User: The target is the KH type-2 domain of small ribosomal subunit protein uS3 from Anaplasma marginale.

Target sequence: LRSFVKKTFHHAAVSRVVIARKVDAVIINIHSARPGVIIGKKGTDIDRVKQKIAQMVNHDVELHIVEVK

Starting nanobody: QVQLVESGGGLVQAGGSLKVSCAASGRTSSIKFTAWFRQAPGKEREFVSGIKGTTIPLYADSVKGRFTISRDNTKNTVSLQMDSLKPEDTAVYYCAAALEIPEDITRPEAYDYWGQGTQVTVSS

Predicted structure:
Amino acid sequence: LRSFVKKTFHHAAVSRVVIARKVDAVIINIHSARPGVIIGKKGTDIDRVKQKIAQMVNHDVELHIVEVK
Amino acid sequence: QVQLVESGGGLVQAGGSLKVSCAASGRTSSIKFTAWFRQAPGKEREFVSGIKGTTIPLYADSVKGRFTISRDNTKNTVSLQMDSLKPEDTAVYYCAAALEIPEDITRPEAYDYWGQGTQVTVSS
């Protein structure tokens, strides 16, 4: 899962991916120096990526983006 | 045209909690990204948190785990729940909206509309 996220957003300077599992959801924290690239329309449809991750883990998924300097 | 109005600021002791809210009115469907910035005396405005739609929150590293952003589409309101507050969180908190998602979401000049700000003061 972590490698999929890093590969998907390789263009967004992702430094780490932290995964937290809760009873009813998986929370994926994506640490990036360029968070606007992750959520922008340029290159990646983040909603489709979120849906794909939900299928992979068979749970509801929350994507949280953490801006790093 | 879009208008943004912040509310919910106040004085709280360290370790306490506050919720600030940003009500949007006007052509709110044109907004693509909403963010909170803050400005302490003598400092520049800095990015705190943002949200794309209702489902993708973004946080500055310094507030991750303590602050939670959420959006209520039925009220056109974006809220920031601030827990475990520290004196260094003291600032005027500003709501900002962008008509296009900025490439650099941390730059204040990338935002098209701003609220008046709401003061948050955290005493030790």

Where is the site?

Reply: It spans a strand and the neighbouring helices and loops. All structures and outcomes here are computed predictions, not measurements. Numbering is sequential along each chain, with no antibody scheme.

The nanobody's CDR2 pairs backbone to backbone with target I65 and E67. Binder F33, L58 and I101 gather around target I39, while binder I56 meets target I46 and I65. Each mutant is built on and compared with the reference, the best design so far.

User: What does F33V/L58A do?

Reply: It scores far below the starting design. Binder F33 and L58 both rest on target I39, and L58 also on target I65, so shrinking them probably strips away hydrophobic cover. The mutant cannot be placed reliably, and neither mutation can be singled out.

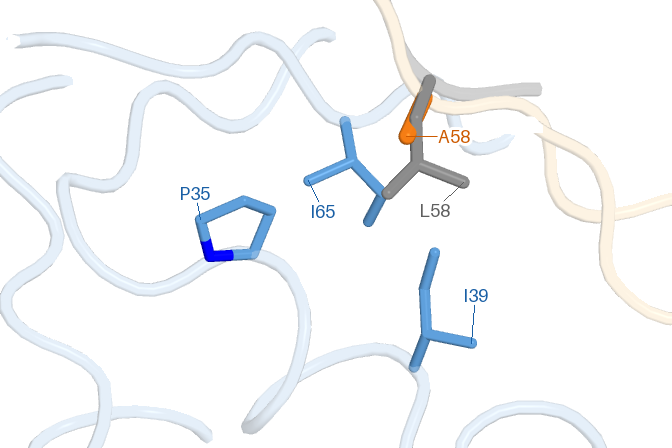
L58A beside target P35, I39 and I65, with the old side chain gray, the new one orange and target residues blue. Throughout, dashed lines are the polar contacts of just the one model drawn; only those that persist from model to model count as bonds in the text.

User: And L58Y?

Reply: This is a much poorer predicted binder, again without a dependable model of the complex. Tyrosine may be too bulky or polar for leucine's place against target I39 and I65.

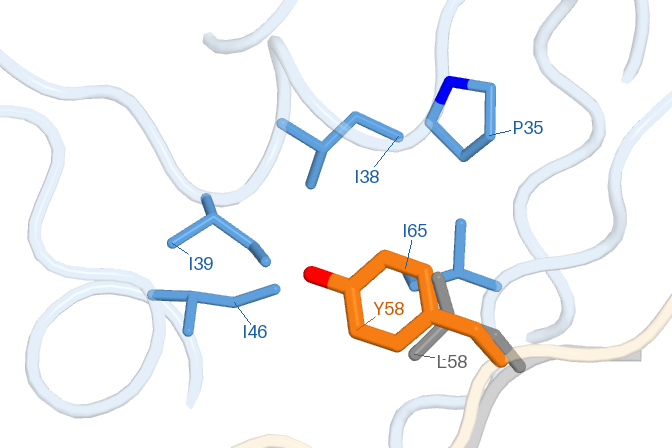
L58Y with target P35, I38, I39, I46 and I65.

User: What about E100R in CDR3?

Reply: It scores level with the reference and is not kept. Neither side chain holds a lasting contact with the target, which may be why reversing the charge matters so little.

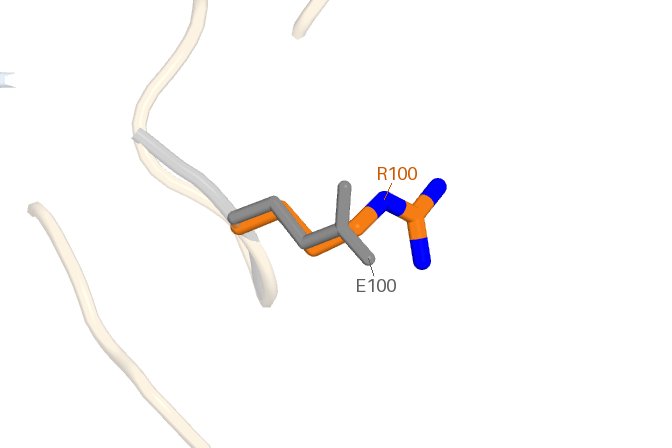
E100R, with no target residue near enough to draw.

User: How does T34M/T54E/P57K fare?

Reply: It is predicted to boost binding and becomes the reference. In CDR2, K57 retains proline's contacts with target H64 and I65, adding a salt bridge to target E62 and a backbone hydrogen bond with L63. Unlike proline, lysine has a backbone NH to offer a neighbouring strand.

Binder K52 shifts from the backbone of target I39 toward I46 and D47, and binder T55 gains a hydrogen bond to target K50. Binder I56 and T106 lose their respective contacts with target I65 and E67. The new M34 and E54 make no consistent target contact, though their contribution cannot be separated here.

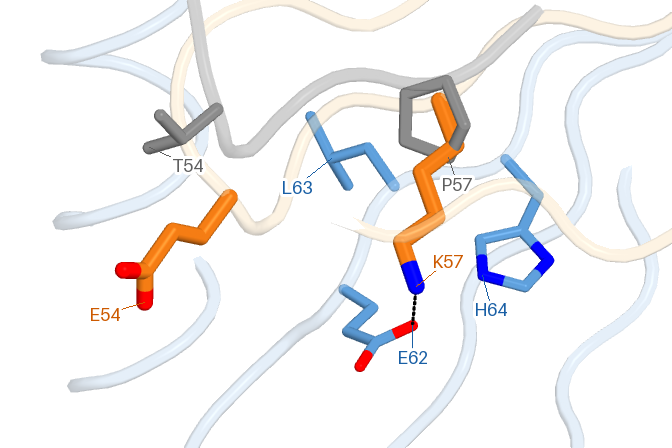
P57K and T54E with target E62, L63 and H64.

User: What happens with T55G?

Reply: Predicted binding is about unchanged, and T55 stays. Glycine gives up threonine's contacts with target K50 and E62 but preserves the backbone bond with L63, suggesting that this side chain is dispensable.

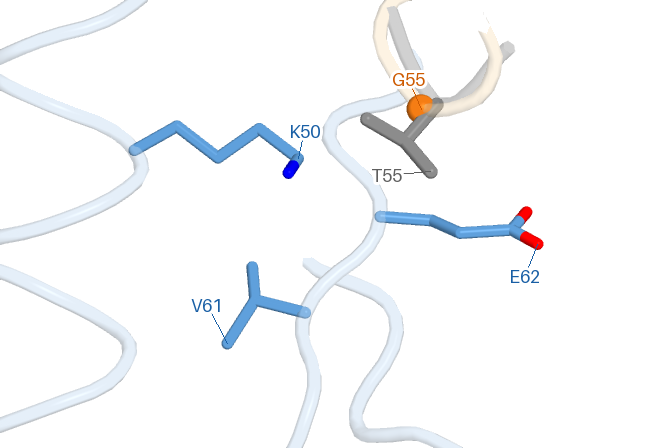
T55G with target K50, V61 and E62.

User: And I56S/E100Q?

Reply: The pair scores far below the reference. Binder I56 lies against target I46 and K50, whereas serine offers only a hydrogen bond to K50. Binder Q100 just grazes target K41. Lost hydrophobic packing is a plausible cause, although both mutations come together.

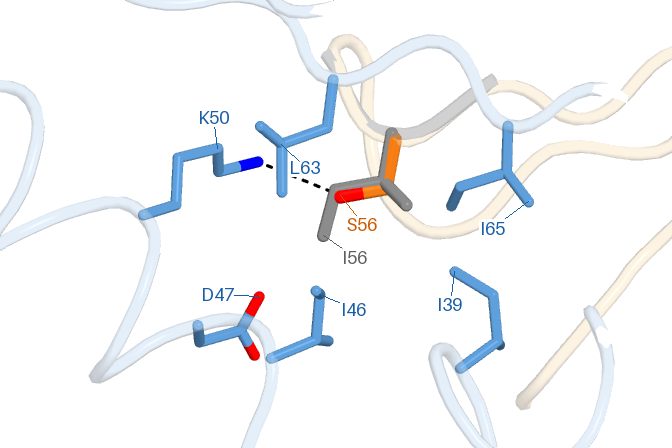
I56S with target I39, I46, D47, K50, L63 and I65.

User: What does Y59A do?

Reply: It is predicted to diminish binding. The backbone bonds with target I65 and E67 survive, but alanine cannot replace the ring leaning on target H64, which may account for the drop.

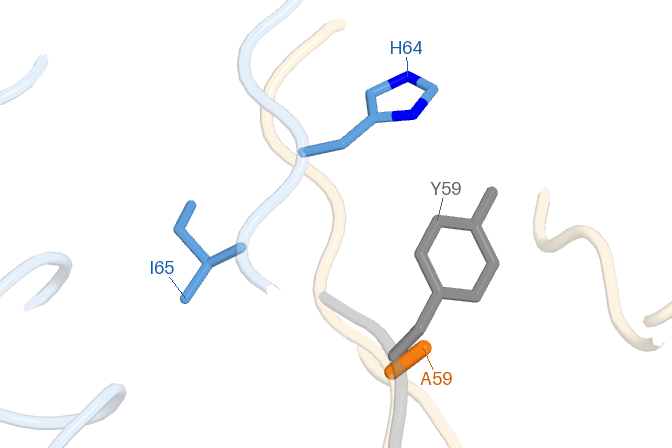
Y59A with target H64 and I65.

User: How about D104Y?

Reply: This mutant is a better predicted binder and takes over as the reference. Neither residue at this CDR3 position steadily touches the target. However, neighbouring E103 gains a salt bridge to target R34 and contact with V37, while binder I56 leaves target K50. The benefit may be indirect, through the loop's shape or charge.

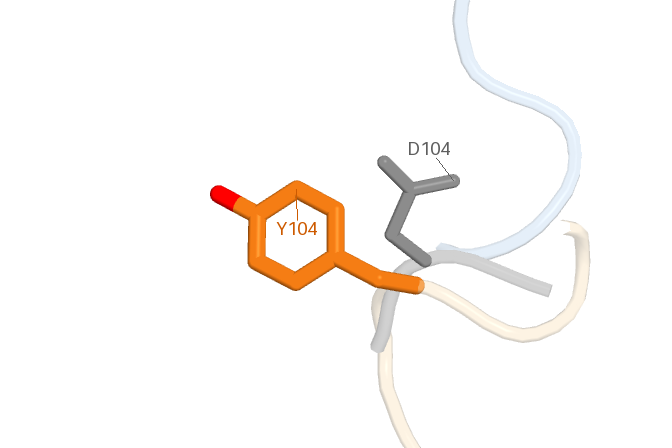
D104Y, with no target residue close enough to show.

User: And I101L/I105T?

Reply: It scores below the reference. Binder residue 101 moves from target I39 and G40 to K41, and residue 105 from target G36 to I39. Binder E103 also loses target R34 and V37, so CDR3 seems to settle less favourably.

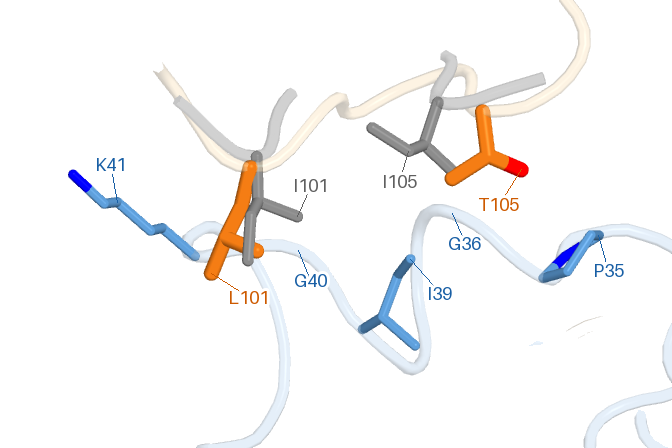
I101L/I105T with target P35, G36, I39, G40 and K41.

User: What if K57P restores the proline?

Reply: That is predicted to diminish binding sharply. The salt bridge to target E62 and backbone bond with L63 vanish, and binder T55 loses its hold on target K50, E62 and L63. This isolates position 57 and supports lysine as a major part of the earlier gain.

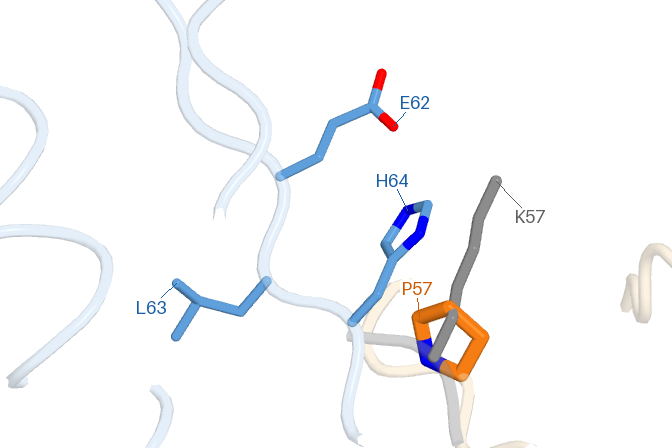
K57P with target E62, L63 and H64.

User: How does K57Y/Y59M compare?

Reply: It is a far poorer predicted binder. Backbone pairing persists, but Y57 merely rests against target E62 where lysine forms a salt bridge, and M59 loses the contact with target H64. Strand pairing alone appears insufficient.

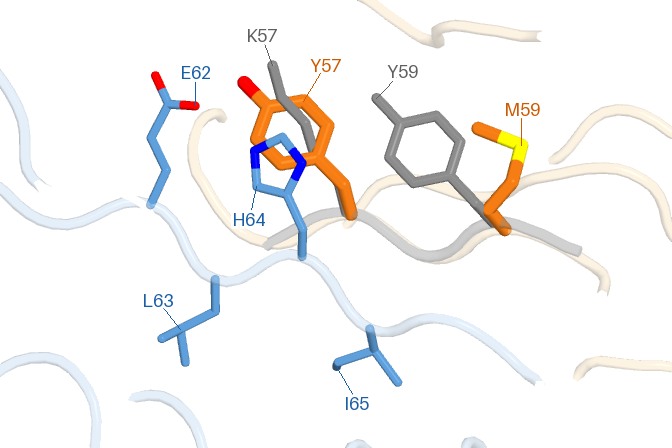
K57Y/Y59M with target E62, L63, H64 and I65.

User: What about I56L?

Reply: It scores far below the reference. Leucine keeps isoleucine's contact with target I46 and also reaches I39, L63 and I65, so the contacts do not explain the result. Isoleucine's branching near the backbone may suit this strand-like stretch better.

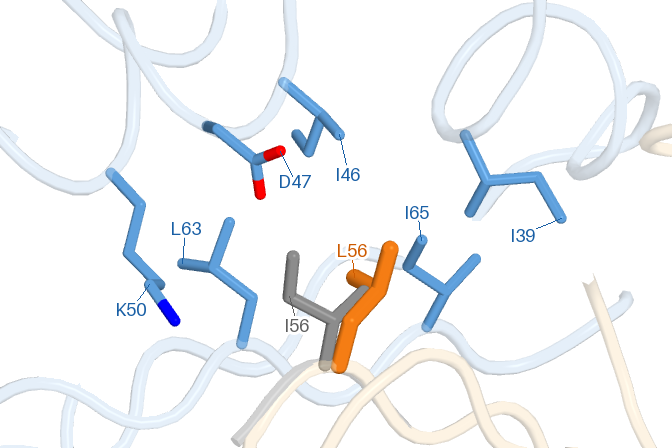
I56L with target I39, I46, D47, K50, L63 and I65.

User: And T55Y/K57Q/Y59I?

Reply: Together they are predicted to diminish binding. Y55 touches target K50 without threonine's hydrogen bond, neutral Q57 lacks the salt bridge to target E62, and I59 contacts target V66 instead of H64. Any of these could contribute, even with the backbone bonds intact.

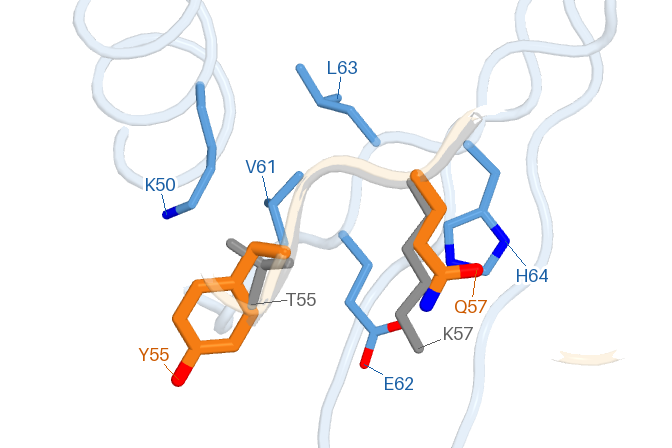
K57Q and T55Y with target K50, V61, E62, L63 and H64.

User: What does A98V/P102S do?

Reply: It scores above the reference, and both CDR3 mutations carry forward. Binder residue 98 has no stable target contact before or after, and residue 102 only brushes target G36 either way. Binder I56 regains target K50, and binder E103 trades target V37 for G36. These small shifts do not clearly explain the gain.

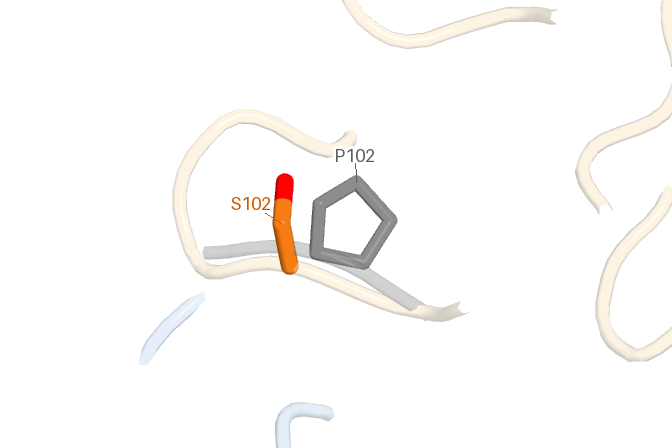
P102S, with no target residue within drawing range.

User: How about T106D?

Reply: It scores about the same, so T106 remains. Threonine hydrogen-bonds to target E67, whereas aspartate stays in contact but puts a negative charge beside it. Exposure to solvent might soften the expected repulsion.

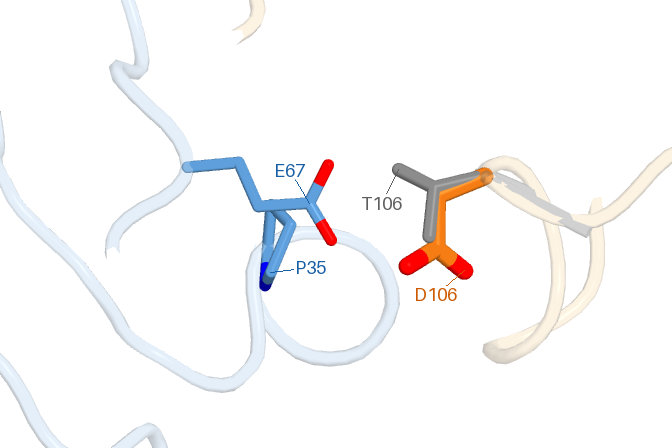
T106D with target P35 and E67.

User: And Y59F?

Reply: It is a comparable predicted binder, leaving the reference as it is. Phenylalanine maintains the backbone bonds with target I65 and E67 and lies against H64. Given the drop with alanine, the ring seems to matter more than the hydroxyl.

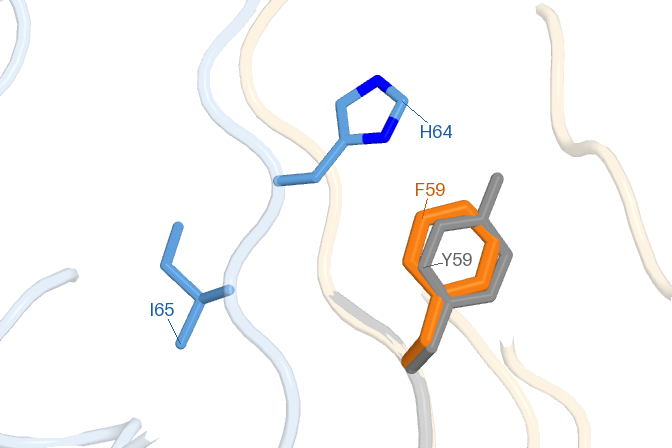
Y59F with target H64 and I65.

User: What happens with K57R/Y59K/T106I?

Reply: The result is a poorer predicted binder. R57 preserves the salt bridge to target E62, and both R57 and K59 hydrogen-bond to target H64, but I106 loses the hydrogen bond to target E67. Binder L58 also slips off target I39, and binder D61 off target V66. The new polar contacts, including a salt bridge from binder E100 to target K41, apparently fail to compensate.

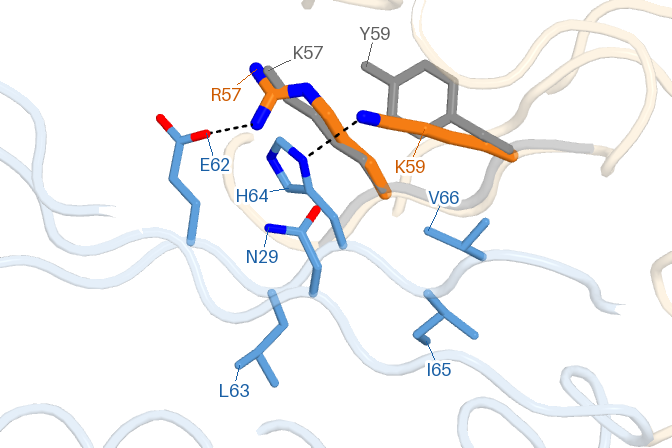
K57R and Y59K with target N29, E62, L63, H64, I65 and V66.

User: And I56W/L58T/Y59W?

Reply: It scores far below the reference. W56 spreads across target I39, I46, L63 and I65, T58 loses target P35, and W59 meets target H64. Binder K52 loses its salt bridge to target D47, and binder T55 its backbone bond with target L63. The added bulk may displace CDR2, though no single mutation is isolated.

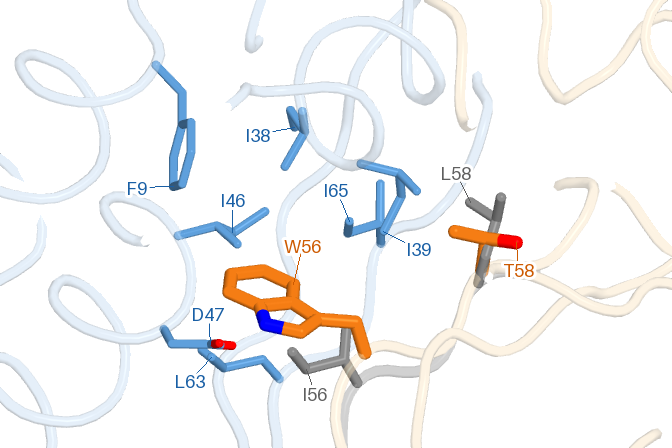
I56W and L58T with target F9, I38, I39, I46, D47, L63 and I65.

User: Which design comes out best overall?

Reply: The one carrying T34M/T54E/P57K/A98V/P102S/D104Y, a far better predicted binder than the start.

Its sequence: QVQLVESGGGLVQAGGSLKVSCAASGRTSSIKFMAWFRQAPGKEREFVSGIKGETIKLYADSVKGRFTISRDNTKNTVSLQMDSLKPEDTAVYYCAAVLEISEYITRPEAYDYWGQGTQVTVSS

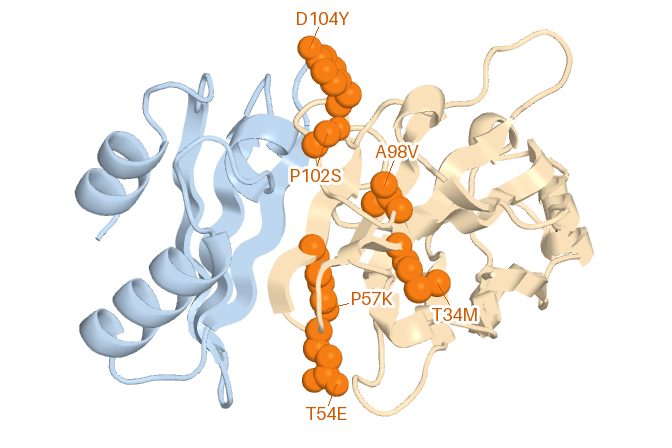
The whole final complex, with the target pale blue, the binder pale orange and side chains that differ from the start as orange spheres.

User: What does this target want from a binder?

Reply: The predictions favor a CDR2 backbone paired with the target strand from L63 to E67. On the binder, they favor isoleucine at 56 against target I46, lysine at 57 opposite target E62, leucine at 58 against target P35, I39 and I65, and tyrosine or phenylalanine at 59.

Around that core, the best model has binder F33 and I101 covering target I39, with salt bridges from binder K52 to target D47 and from binder E103 to target R34 and K42. CDR3 mutations with little direct contact can also help, while binder positions 55, 100 and 106 tolerate the single substitutions tried.

The predictions argue against proline at 57, leucine at 56, tyrosine at 58 and alanine at 59. They also disfavor combinations that shrink the central hydrophobic side chains or give up the salt bridge to target E62.